The target is a DUF6514 family protein from Eubacteriales, possibly a single domain of it.

Target sequence: MQYLYRPNECQMTFQEAGARQVYGIDCYRRDRKDAPPVAQYRDVSIDRGEMDRLADRCNRGQLDPLQLEDVILDAIL

Starting nanobody (VHH), numbered sequentially along the chain: QVQLQESGGGSVQPGGSLTLSCAASGYSFRFRPMGWFRQAPGKENEGVAAIFGLRSDTTYADSVKGRFTISRDNAKDTVYLRMNSLKPEDTAIYYCASDHGGYRDPAEFEYWGQGTQVTVSS

Computed backbone of the complex, before any changes:
Amino acid sequence: MQYLYRPNECQMTFQEAGARQVYGIDCYRRDRKDAPPVAQYRDVSIDRGEMDRLADRCNRGQLDPLQLEDVILDAIL
Amino acid sequence: QVQLQESGGGSVQPGGSLTLSCAASGYSFRFRPMGWFRQAPGKENEGVAAIFGLRSDTTYADSVKGRFTISRDNAKDTVYLRMNSLKPEDTAIYYCASDHGGYRDPAEFEYWGQGTQVTVSS
């Protein structure tokens, strides 16, 4: 079974407090392209490049999605 | 299921301070943006402060910058709003809210607390 990791993004708007782009990471099954992600983490970082690099690492390392949260916490915190 | 409960509201004289708390249950605050909003009588809901990302980036409305501080404690699943130098115009019901993470409508907060009253008067 193969997984694909992709960054996600979301624009938050707090009215008078402003708007911000935040980024996260999704994990999909490659054999289930129409299915929702098997793991999804939003609101990780405001740095798009950081999340792009993390997704690349997860893909190159063939990460098991059960490990994804620990990898995120280790990489970002 | 996320549930949010505010506390810490009350009455205070101008120049006073209050700290509001917002406790979550049902899931971790990590990976969710959190915000404080307020509604004064006869006025529209106003965004006050927000905290987001794992590194706890923040933003504030101009009307509260330098006086209010948002923070969170992920170990307790609690977000705080420390309010200093309170003014009568800060009188409002204060709500905490969390984004459900919708990508087509990122300004939409799905989870809201019930509100806590802050009254600033002589």

Nothing here is measured in a lab: all structures and outcomes are computed predictions.

Trial 1 makes the substitution A50W in the binder's CDR2, where the alanine rests against target F14. A50W is likely an improvement on the starting design and is carried forward. The tryptophan covers target F14, Q15 and A17, and binder F52 also reaches F14, while binder F37 and F109 lose touch with it. The broad indole probably buries this aromatic patch better than a methyl group can.

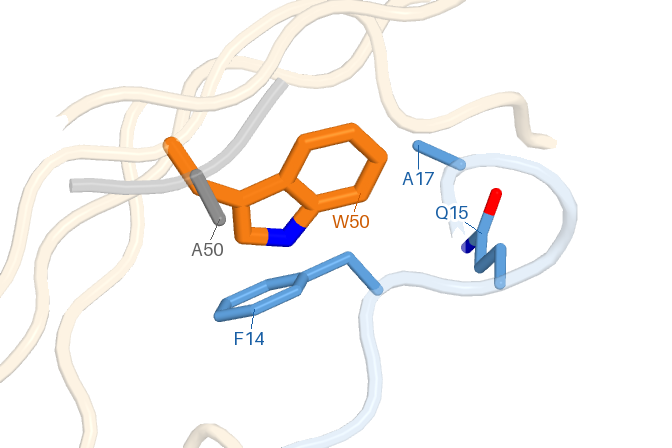
A50W beside target F14, Q15 and A17, with the old side chain gray, the new one orange and target residues blue. Throughout, dashed lines are the polar contacts of just the one model drawn; a bond that most other predictions lack is treated as absent in the text.

Trial 2 combines P33Y (CDR1), L54Y and T59D (CDR2), and G101D (CDR3). P33 touches target M12 and D43, T59 touches F14, and G101 grazes R42. L54 pairs its backbone with target V44 and nestles among V44, L73 and I76. Predicted affinity falls far below that of the best design so far, and the model cannot place the binder reliably. The tyrosines may crowd snug sites, but no single substitution can be blamed.

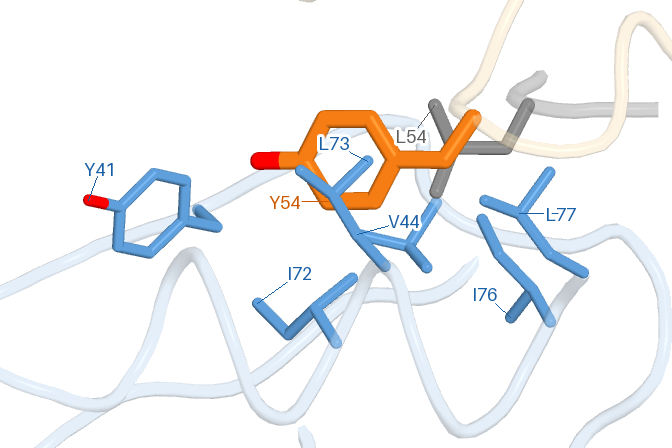
L54Y among target Y41, V44, I72, L73, I76 and L77.

Trial 3 puts G53T and D57P into CDR2. The backbone of G53 hydrogen-bonds to target D43, and D57 lies against target I46. This variant is expected to associate much less readily than the best design so far, and its pose is uncertain. Both substitutions restrict the backbone, so either could distort the loop that carries binder L54 and R55.

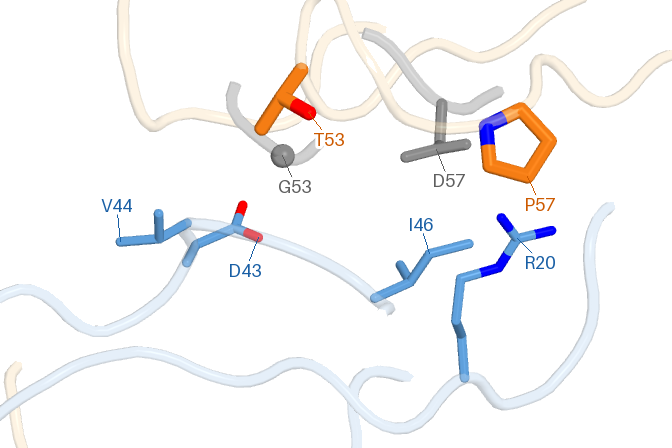
G53T and D57P near target R20, D43, V44 and I46.

Trial 4 tries F52I in CDR2, where the phenylalanine contacts target F14, R20, V22 and I46. Per the model, F52I probably leaves affinity about the same, and F52 stays. Isoleucine reaches the same four residues, which suggests that this largely hydrophobic site does not strictly need a ring.

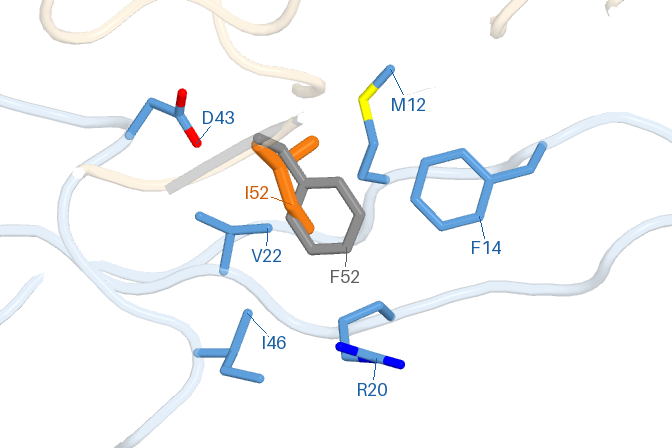
F52I with target M12, F14, R20, V22, D43 and I46.

Trial 5 pairs F52R with T59M, replacing the ring in that same site and the threonine next to target F14. Together they are predicted to weaken binding sharply, and no dependable complex emerges. Arginine would put a positive charge among hydrophobic side chains and close to target R20, a plausible cost, though the methionine may contribute too.

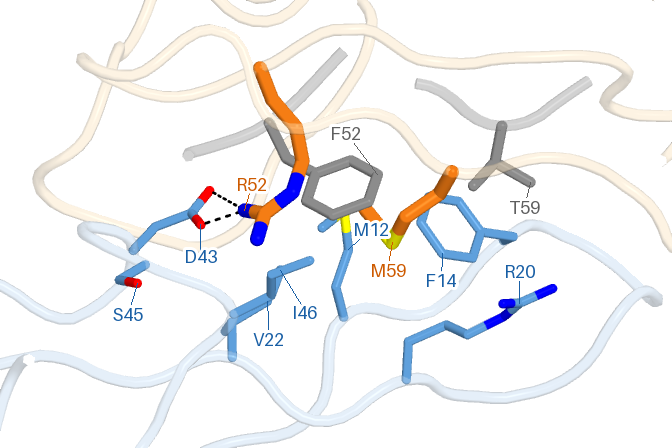
F52R and T59M with target M12, F14, R20, V22, D43, S45 and I46.

Trial 6 makes F52W alone, enlarging the ring that meets target F14, R20, V22 and I46. The variant behaves in the model as a badly compromised binder, without a trustworthy pose. Since isoleucine is tolerated here, the likely problem is that the fused rings are too bulky for the site.

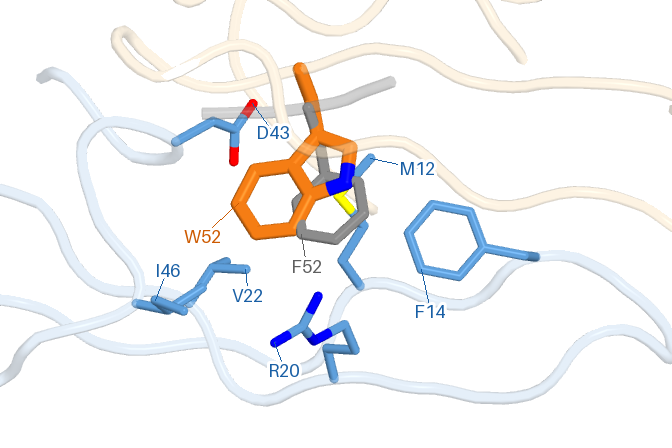
F52W with target M12, F14, R20, V22, D43 and I46.

Trial 7 moves to CDR3 with R104W, replacing an arginine that only brushes target R42. R104W is likely a major setback. The tryptophan lies against R42 and binder F31 gains target L73, while binder R32 loses its backbone hydrogen bond to D43 and W50 leaves A17. These modest shifts do not explain so large a drop.

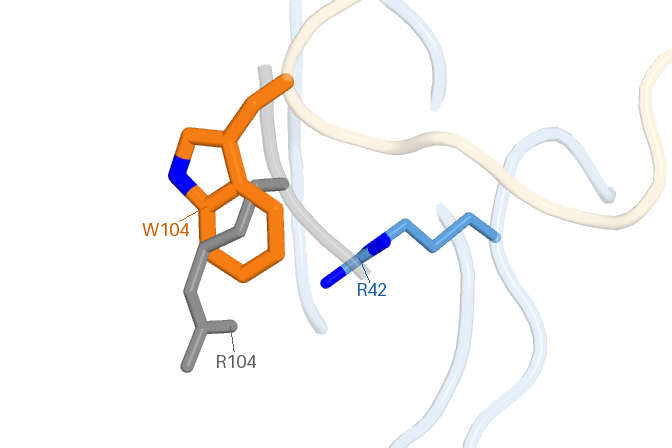
R104W beside target R42.

Trial 8 combines F52Y with A107I in CDR3. F52 still sits against target F14, R20, V22 and I46, while A107 has no consistent contact. Predicted affinity improves, and this becomes the best design so far. Y52 trades target V22 for M12 and adds a hydrogen bond to R20. I107 touches target C10 and M12 and pairs its backbone with Q11, whose backbone also bonds to binder D105. A hydroxyl suits the site's polar rim, and isoleucine offers hydrophobic surface to the target's strand, so either or both may account for the gain.

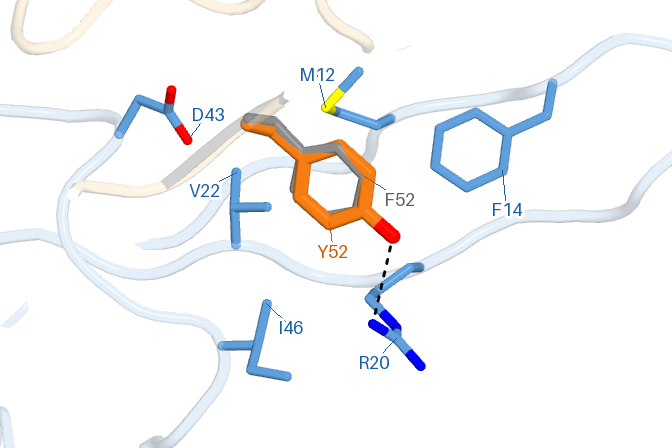
F52Y with target M12, F14, R20, V22, D43 and I46.

Trial 9 tests D105Y in CDR3. The aspartate touches target C10 and hydrogen-bonds to the backbone of Q11. The variant is expected to associate far less readily than the best design so far. Y105 only skims target C10 and R42, binder P106 and I107 lose their links to Q11, and Y52 loses its bond to R20. With these loop neighbors, tyrosine seems to give up the aspartate's anchor without finding another.

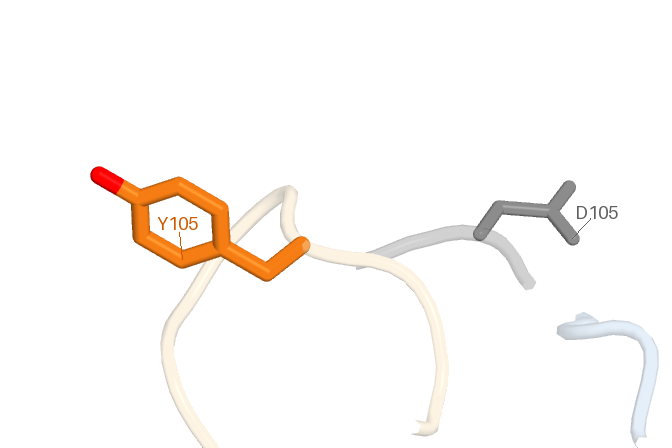
D105Y, with the old binder laid onto the new pose and no target residue close enough to draw.

Trial 10 makes D57W in CDR2, where the aspartate leans on target I46. Per the model, D57W probably lowers affinity a great deal. The tryptophan touches target S45 as well as I46 and binder W50 gains Q15, while P106 loses Q11. The contacts offer no clear reason, but they show that touching more of the target need not help.

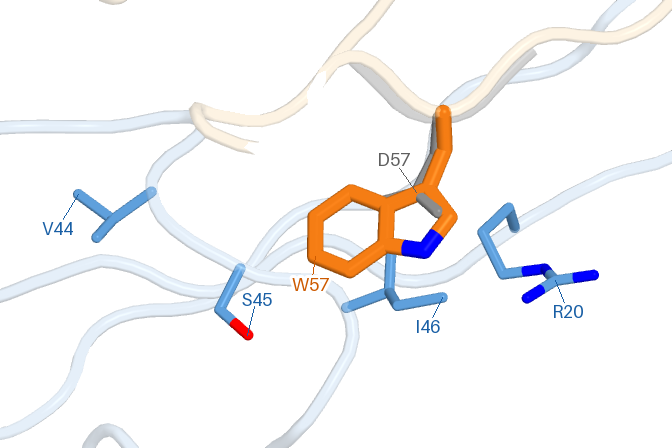
D57W near target R20, V44, S45 and I46.

Trial 11 brings Y103F and R104N into CDR3. Y103 lies against target Q40 and R42, and the backbone of R104 hydrogen-bonds to R42. The pair is predicted to weaken binding severely. F103 now touches target A39 and Q40, N104 bonds to Q40 through its backbone, and binder D105 leaves C10 and Q11 for R42. The loop appears to slide off the Q11 strand with too little in return, though either substitution could be responsible.

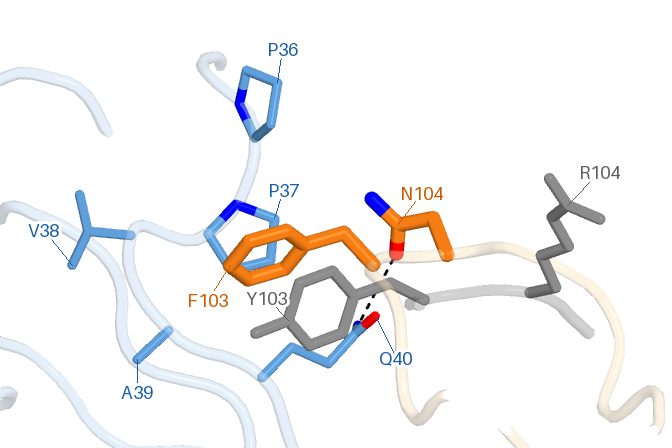
Y103F and R104N near target P36, P37, V38, A39 and Q40, with the old binder laid onto the new pose.

Trial 12 joins D57V to D105Y, replacing the aspartates that meet target I46 and target C10 and Q11, respectively. In the model, this variant behaves as a much poorer binder than the best design so far. V57 hardly reaches target R20 and I46, Y105 keeps only C10, and binder P106 loses Q11. D105Y alone fares similarly in trial 9, so the valine's own effect is unclear.

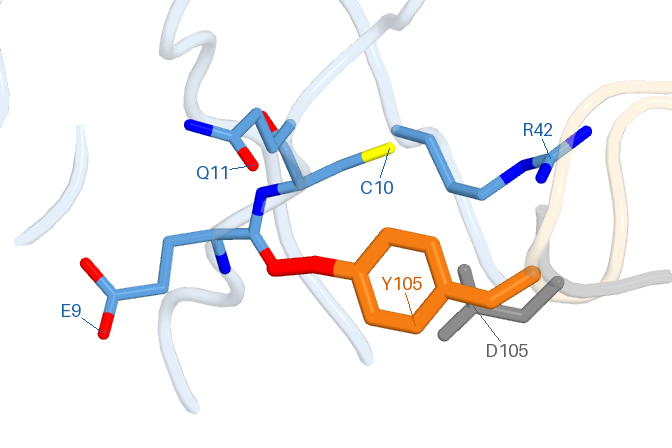
D105Y near target E9, C10, Q11 and R42, with the old binder laid onto the new pose.

Trial 13 makes F31D and R32I (CDR1), R55Y (CDR2) and I107L (CDR3). F31 sits among target Y41, V44, E69 and I72, and R32 grazes D43. R55 forms a salt bridge with target E50 and both touches I76 and bonds to its backbone, while I107 meets C10, Q11 and M12. The set is likely a severe setback, and the binder's placement is unresolved. Putting an acid near target E69 and removing the salt bridge both look costly, but neither is tested alone.

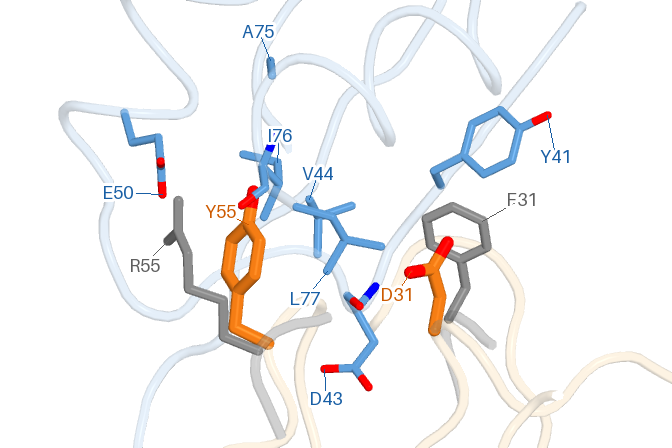
R55Y and F31D near target Y41, D43, V44, E50, A75, I76 and L77, with the variant laid onto the earlier design's pose.

Trial 14 changes CDR3 with G102E, R104G, D105Y and P106T. G102 and R104 make backbone hydrogen bonds to target R42, D105 holds C10 and Q11, and P106 touches Q11. Predicted affinity rises over the best design so far, and all four are carried forward. Y105 now lies against target N8 and D26 and hydrogen-bonds to D26 and Y28. The backbones of E102 and T106 bond to R42, and that of G104 to Q40. Binder Y103 reaches target P37 and A39, while I107 gives up its backbone pairing with Q11.

Adding a glycine and removing a proline may let the loop seat the tyrosine in a site it misses in trials 9 and 12. The gain belongs to the combination.

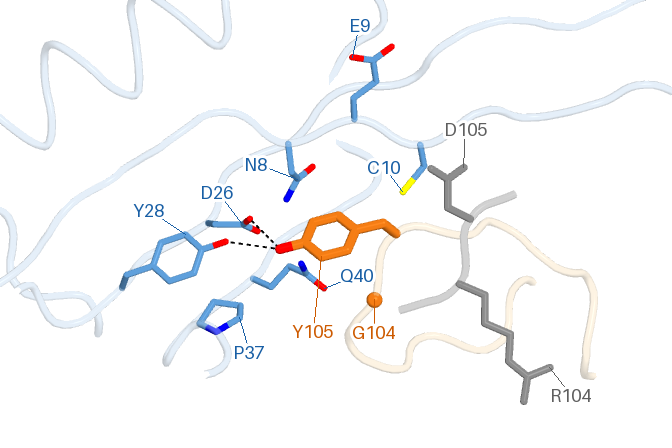
D105Y and R104G near target N8, E9, C10, D26, Y28, P37 and Q40, with the old binder laid onto the new pose.

Trial 15 pairs Y52H with Y103G. Y52 contacts target M12, F14, R20 and I46 and hydrogen-bonds to R20, while Y103 covers P37, A39 and Q40 and bonds to the Q40 backbone. The variant is expected to associate much less readily than the best design so far. H52 bonds to target D43 but loses R20 and I46, G103 scarcely reaches Q40, and several CDR1 contacts disappear. Shrinking both side chains probably sacrifices too much buried surface.

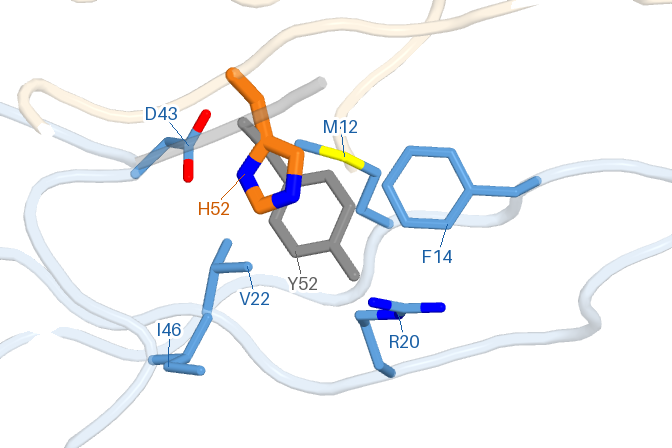
Y52H with target M12, F14, R20, V22, D43 and I46.

Trial 16 combines Y52W, G53R, E102Q and I107P. Y52 occupies the site by target F14 and R20, the backbones of G53 and E102 bond to D43 and R42, respectively, and I107 touches C10, M12 and V22. Per the model, these substitutions probably lower affinity steeply, leaving no credible pose. Tryptophan at 52 is a suspect given trial 6, but the other three could add to the loss.

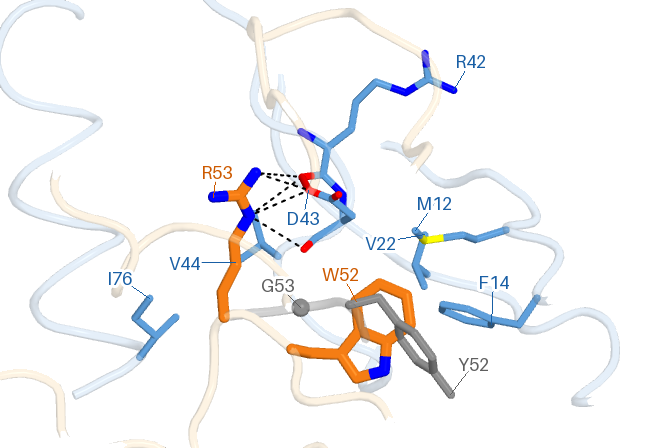
Y52W and G53R near target M12, F14, V22, R42, D43, V44 and I76.

Trial 17 makes T59I in CDR2, where the threonine adjoins target F14. T59I is predicted to weaken binding greatly. Isoleucine keeps F14 and adds target A17, but binder Y52 loses its hydrogen bond to R20, and W50 and F109 both leave M12. The larger side chain may push these neighbors out of position.

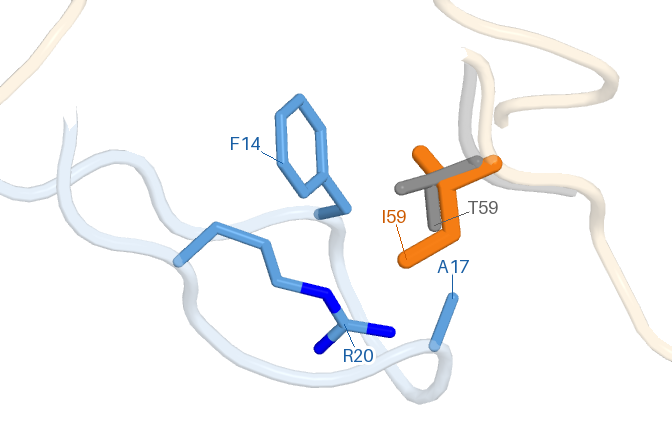
T59I beside target F14, A17 and R20.

Trial 18 puts R32Y and P33K into CDR1. R32 makes only glancing contact with target D43, and P33 sits against M12 and D43. The modelled variant behaves as a far weaker binder, with no well-defined pose. Lysine might seem to suit the acidic D43, but the compact proline may matter more for loop shape and fit; the tyrosine's share is unknown.

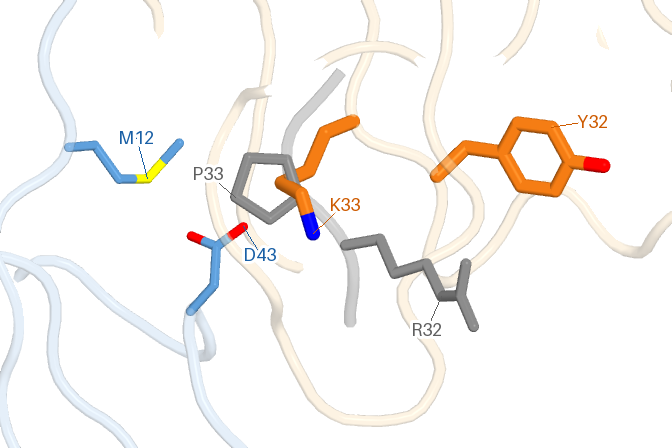
P33K and R32Y beside target M12 and D43.

The best design overall comes from trial 14 and carries A50W, F52Y, G102E, R104G, D105Y, P106T and A107I. It is predicted to bind far better than the starting design, with a confidently modelled interface.

Final sequence: QVQLQESGGGSVQPGGSLTLSCAASGYSFRFRPMGWFRQAPGKENEGVAWIYGLRSDTTYADSVKGRFTISRDNAKDTVYLRMNSLKPEDTAIYYCASDHGEYGYTIEFEYWGQGTQVTVSS

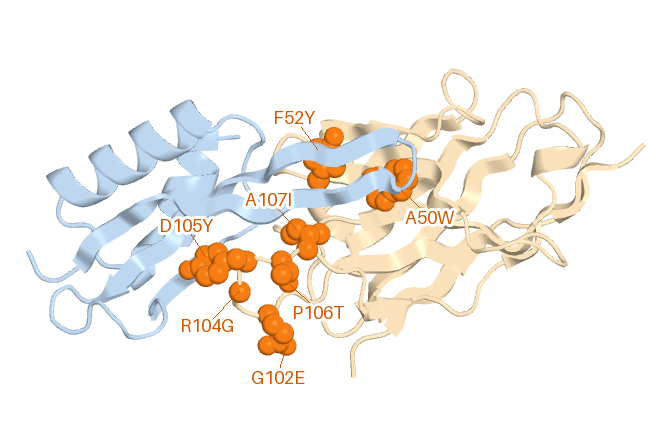
The whole final complex, with the target pale blue, the binder pale orange and the side chains that differ from the start as orange spheres.

The predictions favor a binder that covers the hydrophobic strand surface around target M12 and F14. A large aromatic suits binder position 50, while 52 takes a medium-to-large, mostly hydrophobic side chain short of tryptophan, with tyrosine able to bond to target R20. Isoleucine at 107 extends this cover to target C10 and V22.

On the helical side, the favored designs keep hydrophobic F31 and L54 against target V44 and the nearby helix, and R55 paired with target E50. They also keep compact P33 and G53 beside target D43, although all five are varied only in combinations.

In CDR3, the predictions favor backbone hydrogen bonds to target Q40 and R42, a salt bridge from binder D99 to R42, and tyrosines at 103 and 105, the latter reaching target D26 and Y28 only in the remodelled loop. The single substitutions to avoid are tryptophan at 52, 57 or 104, isoleucine at 59, and tyrosine at 105 without the accompanying loop changes.